The site on this bacterial acetyltransferase is mostly helical and chemically mixed, with acidic and basic side chains lying among aliphatic and aromatic ones. A binder has to cover the nonpolar surface while leaving the charged groups either paired or open to water. The binder here is a 119-residue nanobody (VHH). All structures and binding outcomes described are computed predictions, not measurements.

Target sequence: MDWQYENGRIYSTDENGELMCEATFIRKENGEMDIDHTYVNPVLRGQGVAAQMMEVVAEYFRKEQLKTTATCSYANIWLKRHEKLYPDILSEDTSDQAVACKIDGKH

Starting nanobody sequence: DVQLVESGGGLVQAGGSLRLSCAASGFTVSSYIMYWGRQAPGKGREWVSGITRTGGFTAYAKSVKGRFTISRDNAKNTLYLQMNNLKPEDTALYYCARDSADSPDLDYWGQGTQVTVSS

Structure prediction before any mutation:
């Protein structure tokens, strides 16, 4: 897939310009990022495109020496699963944010 | 059929070296995140080292960083683990695995190769 890099956005389109996948991220007040949205076009479901997109995003953050949290649920789970490969891009405040995201959750 | 076959284990004295190989079939290793794990007697599985799909990044458990090197040969569809300065605590069954694209429960595992480090 051909990846496009814009401020706050990494995405790919098909030959007709139709959006195939996209991750968006915002800069937080502390200078770190938060991945807030992921999208995969339904025509690509079940092909591992979301995981491939997350790897592209993670490699970009590593190259740019950026740290991130993820409020997008898919990105959050993916980052936690792959924390051993990408420890350098993970924000140190993820435990506090995880508690805030689990308003009524049990451990 | 997806298969992962590890080889290169054996008995080695502390301070020695071994190179493990993981021959893959039924898929292309460069299309997946790949990793090595190990299981010592009476302990759970431990993640040892991983390599990203592009091969641009490698990562290591703290206990092996600086001593072990993960690599791959795409033409041979084979993953490697170079293990230097081996210690008795490195004694374990070593296995390679393919990271699942959709779920961690769907990782594929080899049968493993035994590494025994004598003091």
């Amino acid at each position: 897939m051909d990846w496009q890099y814009e401020n706050g956005r990494i995405y790919s389109t098909d030959e007709n310009g139709e959006l195939m996948c996209e991750a968006t991220f915002i800069r937080k007040e502390n200078g770190e990022m938060d991945i807030d949205h992921t999208y995969v076009n339904p025509v690509l479901r079940g092909q591992g495109v979301a995981a491939q997109m997350m790897e592209v995003v993670a490699e970009y953050f590593r190259k740019e020496q950026l740290k991130t949290t993820a409020t997008c649920s898919y990105a959050n789970i993916w980052l936690k699963r792959h924390e051993k490969l990408y420890p350098d891009i993970l924000s140190e405040d993820t435990s506090d944010q995880a508690v805030a995201c689990k308003i009524d959750g049990k451990h | 059929d997806v298969q992962l076959v590890e080889s290169g284990g054996g008995l080695v004295q502390a301070g020695g070296s071994l190179r493990l190989s993981c021959a893959a079939s039924g898929f292309t290793v460069s299309s997946y995140i790949m990793y090595w794990g190990r299981q010592a007697p009476g302990k759970g599985r431990e993640w040892v080292s991983g390599i990203t799909r592009t091969g641009g990044f490698t990562a290591y458990a703290k206990s092996v960083k600086g001593r072990f090197t993960i690599s791959r040969d795409n033409a041979k569809n084979t993953l490697y683990l170079q293990m230097n300065n081996l210690k008795p605590e490195d004694t374990a069954l070593y296995y390679c695995a393919r990271d699942s694209a959709d779920s961690p429960d769907l990782d594929y595992w080899g049968q493993g190769t035994q590494v025994t480090v004598s003091s």

Numbering is sequential along each chain and follows no antibody scheme. In the starting model, binder I33 in CDR1 rests against target E55, H82 and L85, and framework W47 lies against target K84. From CDR2, binder T52, F57 and A59 meet target Y86, R62 and L85, respectively, while binder R53 forms a salt bridge with target E55 and binder T54 hydrogen-bonds to target E59. From CDR3, D99 hydrogen-bonds to target H82. This is the initial working design. Each variant is made from the current working design and compared with it, and all edits are in the binder.

The combination of R53E, F57I, A59T and D102E is predicted to be harmful to binding. The variant cannot be placed reliably, so its contacts are unknown. R53E puts an acid where the salt-bridge partner of target E55 stood, and F57I removes the ring lying against target R62. Either could contribute, but neither is separated from the other edits.

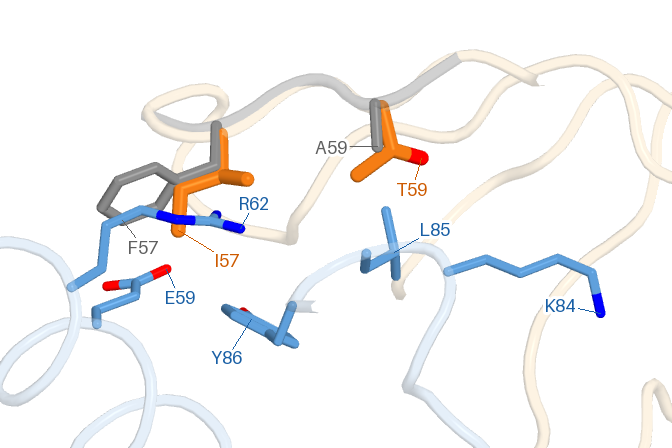
F57I and A59T, with the variant laid onto the earlier pose, showing old side chains in gray, new ones in orange and target E59, R62, K84, L85 and Y86 in blue. Only one of the repeated predictions is pictured each time, with dashes for its possible hydrogen bonds; the text goes by what most predictions agree on, which may be fewer bonds.

As a result of S100I, predicted affinity decreases. Binder S100, in CDR3, has no consistent contact with the target, and the isoleucine variant yields no dependable binding geometry. The contacts do not explain the loss.

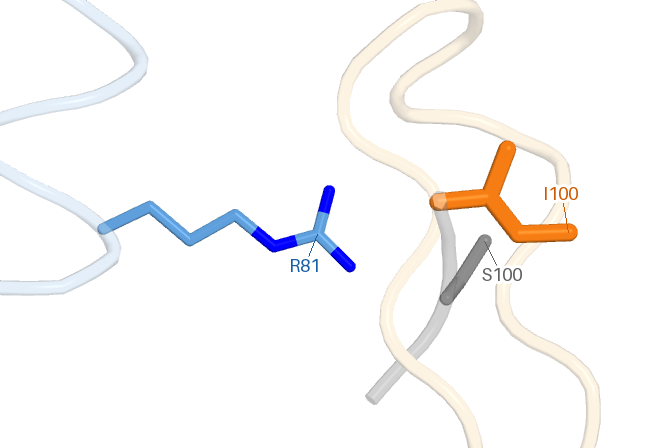
S100I beside target R81.

Carrying R53S, the binder is predicted to bind better than the working design. The arginine lay along target E55 and paired with its charge. The serine engages the same glutamate through hydrogen bonds, including one involving backbone. A short polar side chain may let CDR2 settle against the helix without the cost of immobilizing a long, flexible one, and an exposed salt bridge often gains little over hydration. R53S is carried forward.

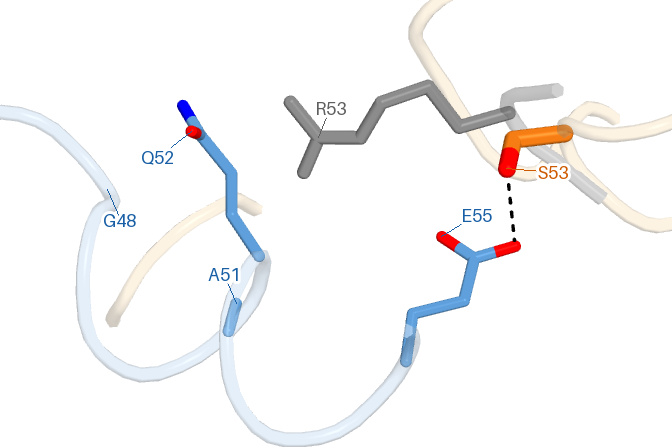
R53S with target G48, A51, Q52 and E55.

Together, I51F, S53T, S100Q and S103D amount to a downgrade in modelled binding. Binder T53 keeps the hydrogen bonds to target E55 and adds packing, binder Q100 gains a backbone hydrogen bond to target R81, and binder A101 now meets target A51. The new F51 and D103 remain marginal to the interface. Elsewhere, binder F57 loses contact with target P87, and binder A59 with target K84. These losses may outweigh the gains, though no single edit can be blamed.

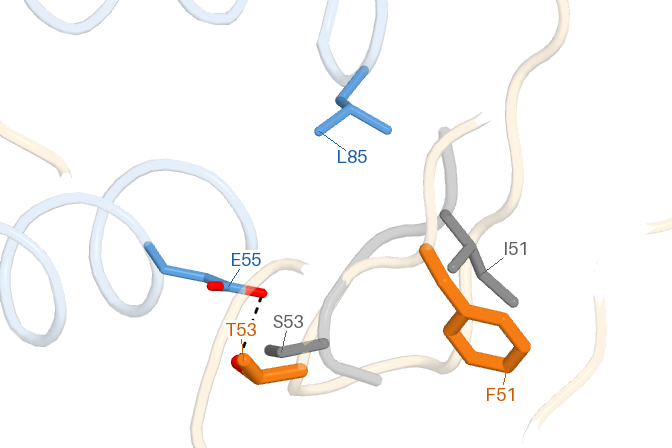
S53T and I51F with target E55 and L85.

After T54L, A101P, S103G and P104E, computed binding is better than that of the working design. Where binder T54 lay against target E59 alone, L54 spans target E55, V56 and E59. Leucine plausibly suits this patch, formed by a valine and the nonpolar stems of the glutamates. In CDR3, G103 gains a backbone hydrogen bond to target R81, while binder positions 101 and 104 loosen their contact with target G48 and R81, respectively. The binder also shifts, bringing its Y35 onto target L85, drawing its I33 off target H82 and breaking the hydrogen bonds between its S53 and target E55. The gain belongs to the set, and all four edits are kept.

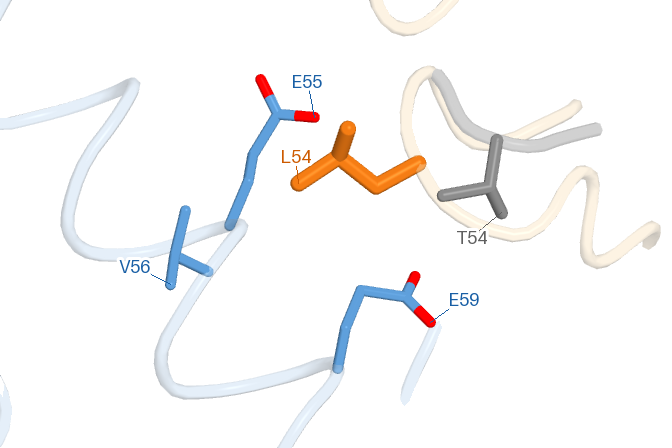
T54L with target E55, V56 and E59.

With Y35W, G50A, G55E and G103I, predicted affinity toward the target falls. Binder W35 gives up the tyrosine's contact with target L85, but the other edits add contacts. Binder A50 reaches that leucine, the new glutamate meets target E59 and pairs with target K63, and binder I103 covers target Y74, I77, W78 and R81. The contacts alone do not account for the decline. Replacing three glycines may strain the loops, or the tryptophan may fit poorly.

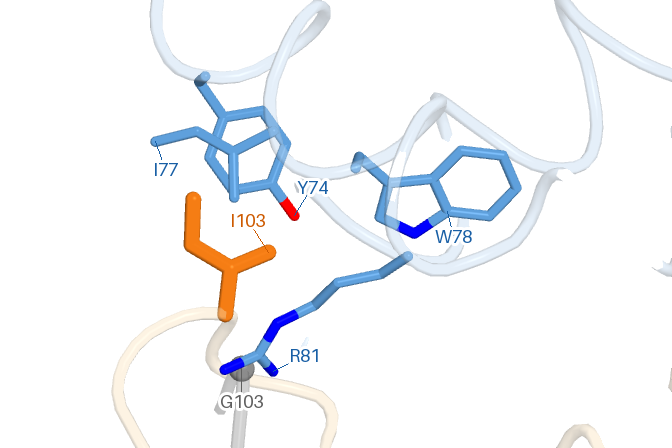
G103I with target Y74, I77, W78 and R81.

The set I51D, S53R, L54P and F57I is predicted to be very harmful to binding. No trustworthy complex emerges. The edits undo the favorable serine at binder position 53 and remove both the leucine covering target V56 and the ring against target R62 and L85. Proline also restricts the backbone, and aspartate brings charge to a nonpolar position, so several causes are possible.

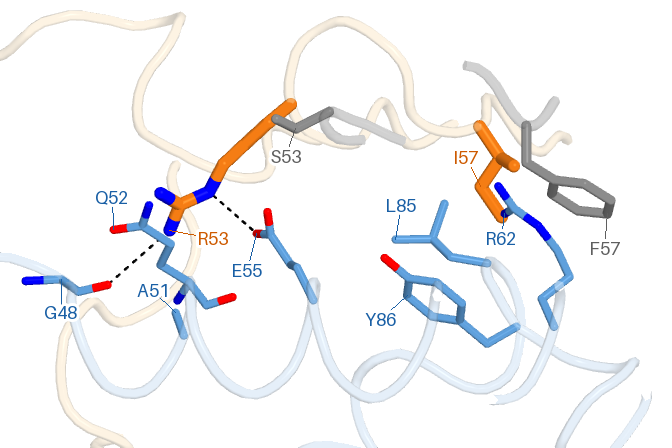
F57I and S53R with target residues including E55, R62, L85 and Y86.

As a result of F57T, modelled affinity decreases. The phenylalanine lay against both target R62 and L85. Threonine stays against the arginine and hydrogen-bonds to it, but no longer covers the leucine. Binder S53 and L54 gain backbone hydrogen bonds to target E55, yet the added polar contacts apparently do not replace the broad surface of the ring.

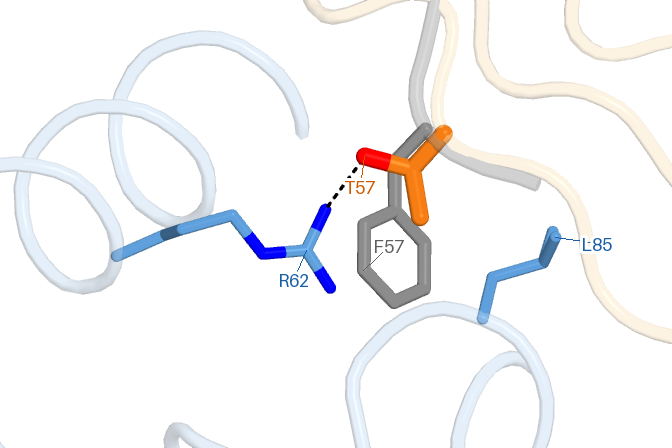
F57T with target R62 and L85.

Carrying I33V, the binder is greatly impaired in predicted binding. Binder I33 contacts both target E55 and L85, and with valine the model finds no reliable placement. Valine is shorter by only one carbon, which suggests that the reach of this CDR1 side chain is closely matched to the site.

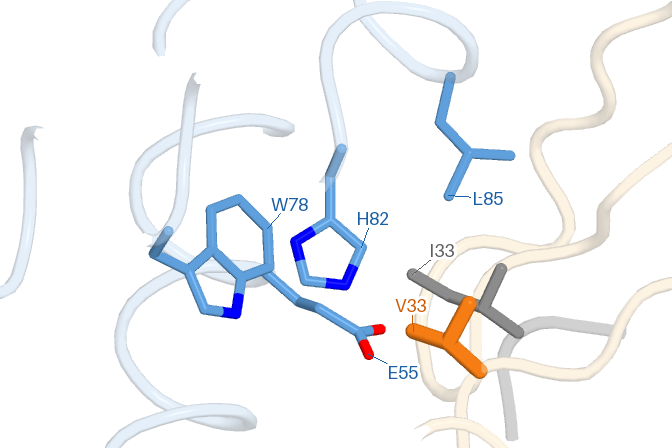
I33V with target E55, W78, H82 and L85.

Together, I33L, L54S, G55N and G103S amount to a large downgrade in computed binding. The bound arrangement is uncertain. The edits change the branching of the side chain between target E55 and L85, take nonpolar cover from target V56 and replace two loop glycines. Their separate effects cannot be resolved.

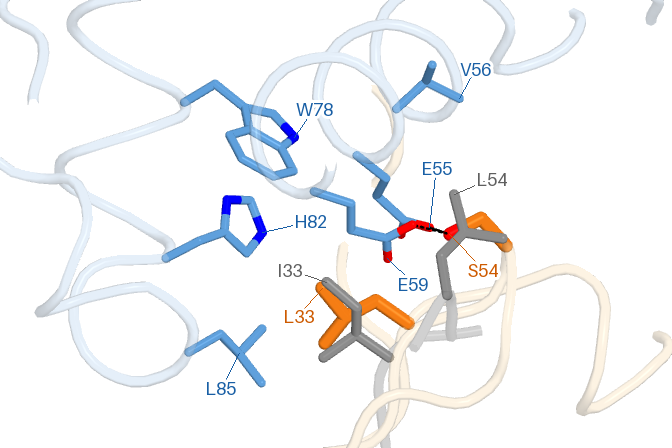
L54S and I33L with target E55, V56, E59, W78, H82 and L85.

After L54F, binding is expected to be worse than that of the working design. Phenylalanine covers target E55, V56 and E59 as leucine did, while binder I33 regains target H82 and binder S53 regains a hydrogen bond to target E55. These contacts offer no clear cause, though a rigid, flat ring may fit the patch less closely.

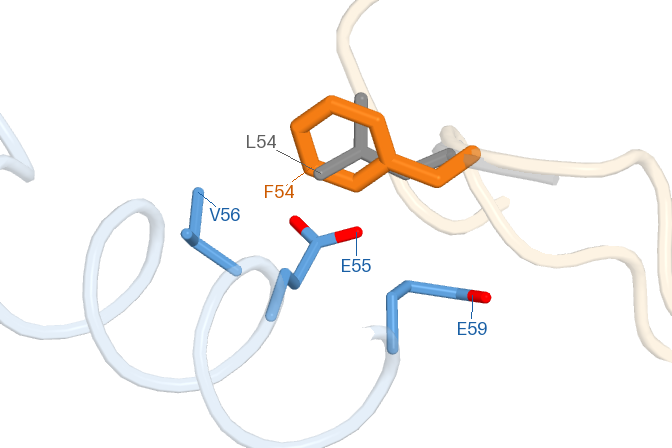
L54F with target E55, V56 and E59.

As a result of G50P, much of the predicted affinity is lost. The glycine only grazed target L85, whereas proline presses against it, and the binder moves. Binder Y35 and F57 leave that leucine, and binder T52 leaves target Y86, although binder I33 recovers target H82 and binder S53 its hydrogen bonds to target E55. Proline's bulk or backbone constraint probably displaces the neighbors that enclosed this nonpolar patch.

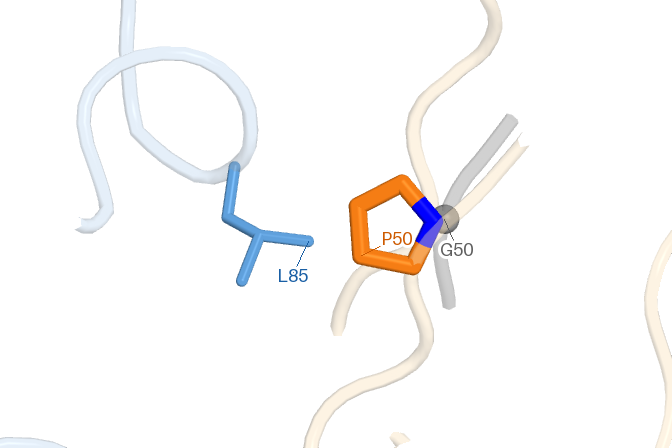
G50P beside target L85.

For binding to the target, D99S is predicted to be very harmful. Binder D99 lies against target H82 and hydrogen-bonds to it, and the serine variant has no well-defined position on the target. Serine is shorter and uncharged, so the likely explanation is that the carboxylate anchors CDR3 beside this histidine and the neighboring target R81.

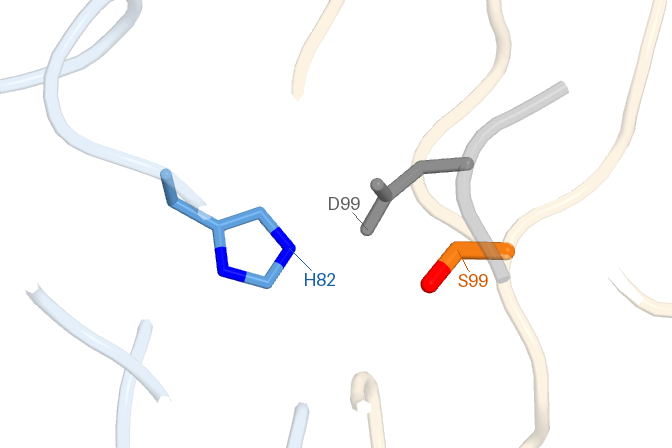
D99S beside target H82.

With F57S, computed affinity decreases. Serine hydrogen-bonds to target R62, but the ring's packing against target R62 and L85 is gone and the binder changes position. As with threonine, a hydroxyl seems a poor exchange for an aromatic face.

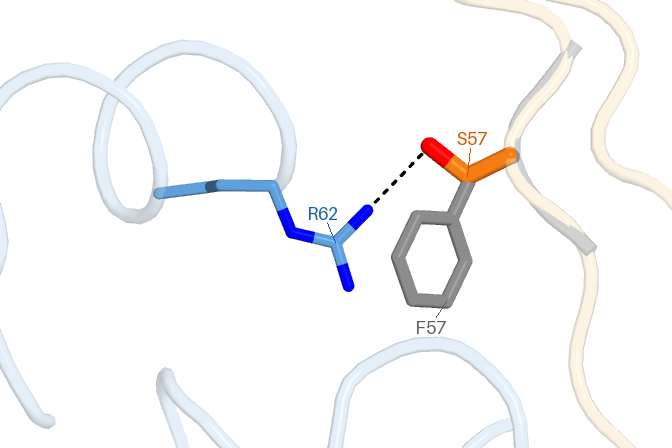
F57S beside target R62, with the old binder laid onto the new pose.

Carrying I51W, T52Y, L54R and E104D, the binder is predicted to be severely impaired relative to the working design. Its contacts cannot be assigned with confidence. Three bulkier side chains enter CDR2, where T52 had fitted against target L85 and Y86, and L54 against target E55, V56 and E59. Crowding is plausible, and any attraction between the new arginine and the target's glutamates does not rescue the set.

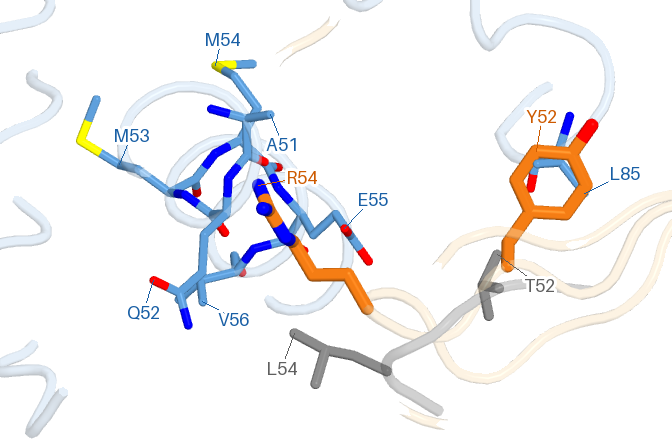
T52Y and L54R, with the variant laid onto the earlier pose, near target residues including E55, V56 and L85.

E104I amounts to an upgrade in modelled binding. The glutamate only brushed target R81, whereas isoleucine lies against target Y74 and I77 and makes a backbone hydrogen bond to that arginine. A branched nonpolar side chain plausibly suits this aromatic and aliphatic surface better than an acid does. Binder D99 also gains a salt bridge with target R81, and binder S53 and L54 gain backbone hydrogen bonds to target E55. Packing is lost between binder Y35 and target L85, and between binder D99 and target H82. E104I is carried forward.

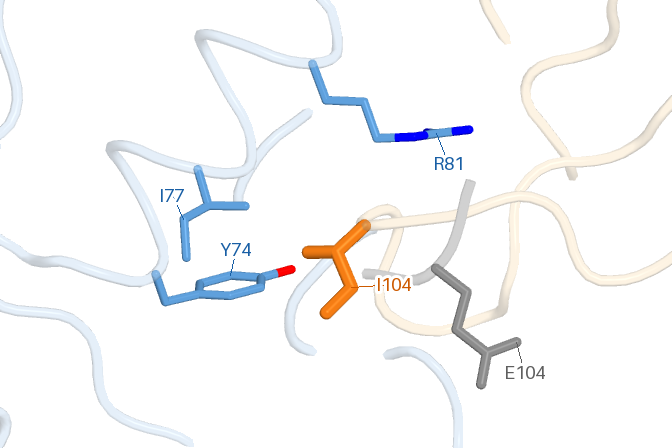
E104I with target Y74, I77 and R81, the old binder laid onto the new pose.

After T28S, predicted binding is about on par with that of the working design. Neither side chain at this CDR1 position makes lasting contact with the target, which fits a neutral result. The edit is not kept.

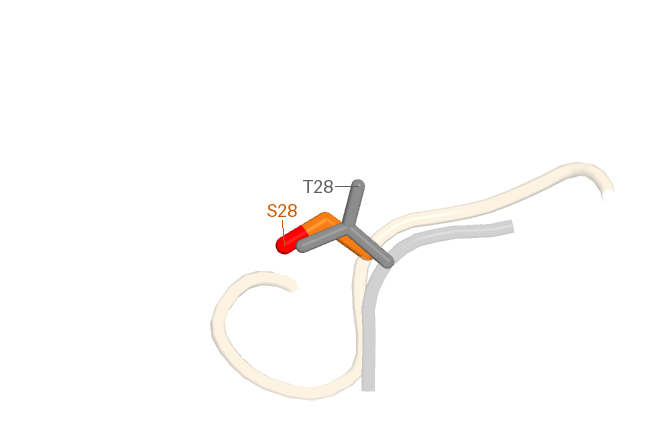
T28S, with no target residue close enough to be drawn.

The best design overall differs from the start by R53S, T54L, A101P, S103G and P104I, with position 104 reached by way of glutamate. It is predicted to bind far better than the starting nanobody, and its interface is modelled with confidence.

Final nanobody sequence: DVQLVESGGGLVQAGGSLRLSCAASGFTVSSYIMYWGRQAPGKGREWVSGITSLGGFTAYAKSVKGRFTISRDNAKNTLYLQMNNLKPEDTALYYCARDSPDGIDLDYWGQGTQVTVSS

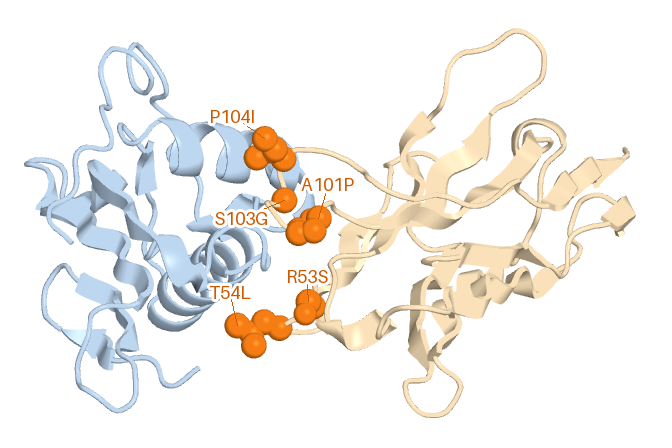
The whole final complex, with the target in pale blue, the binder in pale orange and the side chains that differ from the start as orange spheres.

For this target, the predictions favor closely fitted nonpolar side chains at four binder positions: isoleucine at 33 against target E55 and L85, leucine at 54 across target E55, V56 and E59, phenylalanine at 57 against target R62 and L85, and isoleucine at 104 on target Y74 and I77. Binder W47, T52 and A59 complete the cover of target K84, L85 and Y86. The favored polar residues are a small serine at binder position 53, beside target E55, and an aspartate at 99 that engages target R81 and H82. Backbone hydrogen bonds further tie binder D102 to target Y74, and binder G103, I104 and D105 to target R81.

The predictions disfavor shortening binder I33, enlarging L54 to phenylalanine, trading F57 for a small hydroxyl side chain and removing the carboxylate of D99. They also argue against proline at binder position 50, arginine at 53 and isoleucine at 100. The case for keeping the binder's glycines at 55 and 103 and avoiding bulk at 51 and 52 is weaker, because it rests on combined edits. Extra contacts are no guarantee of better predicted binding, particularly when they come at the cost of the binder's ring against target L85.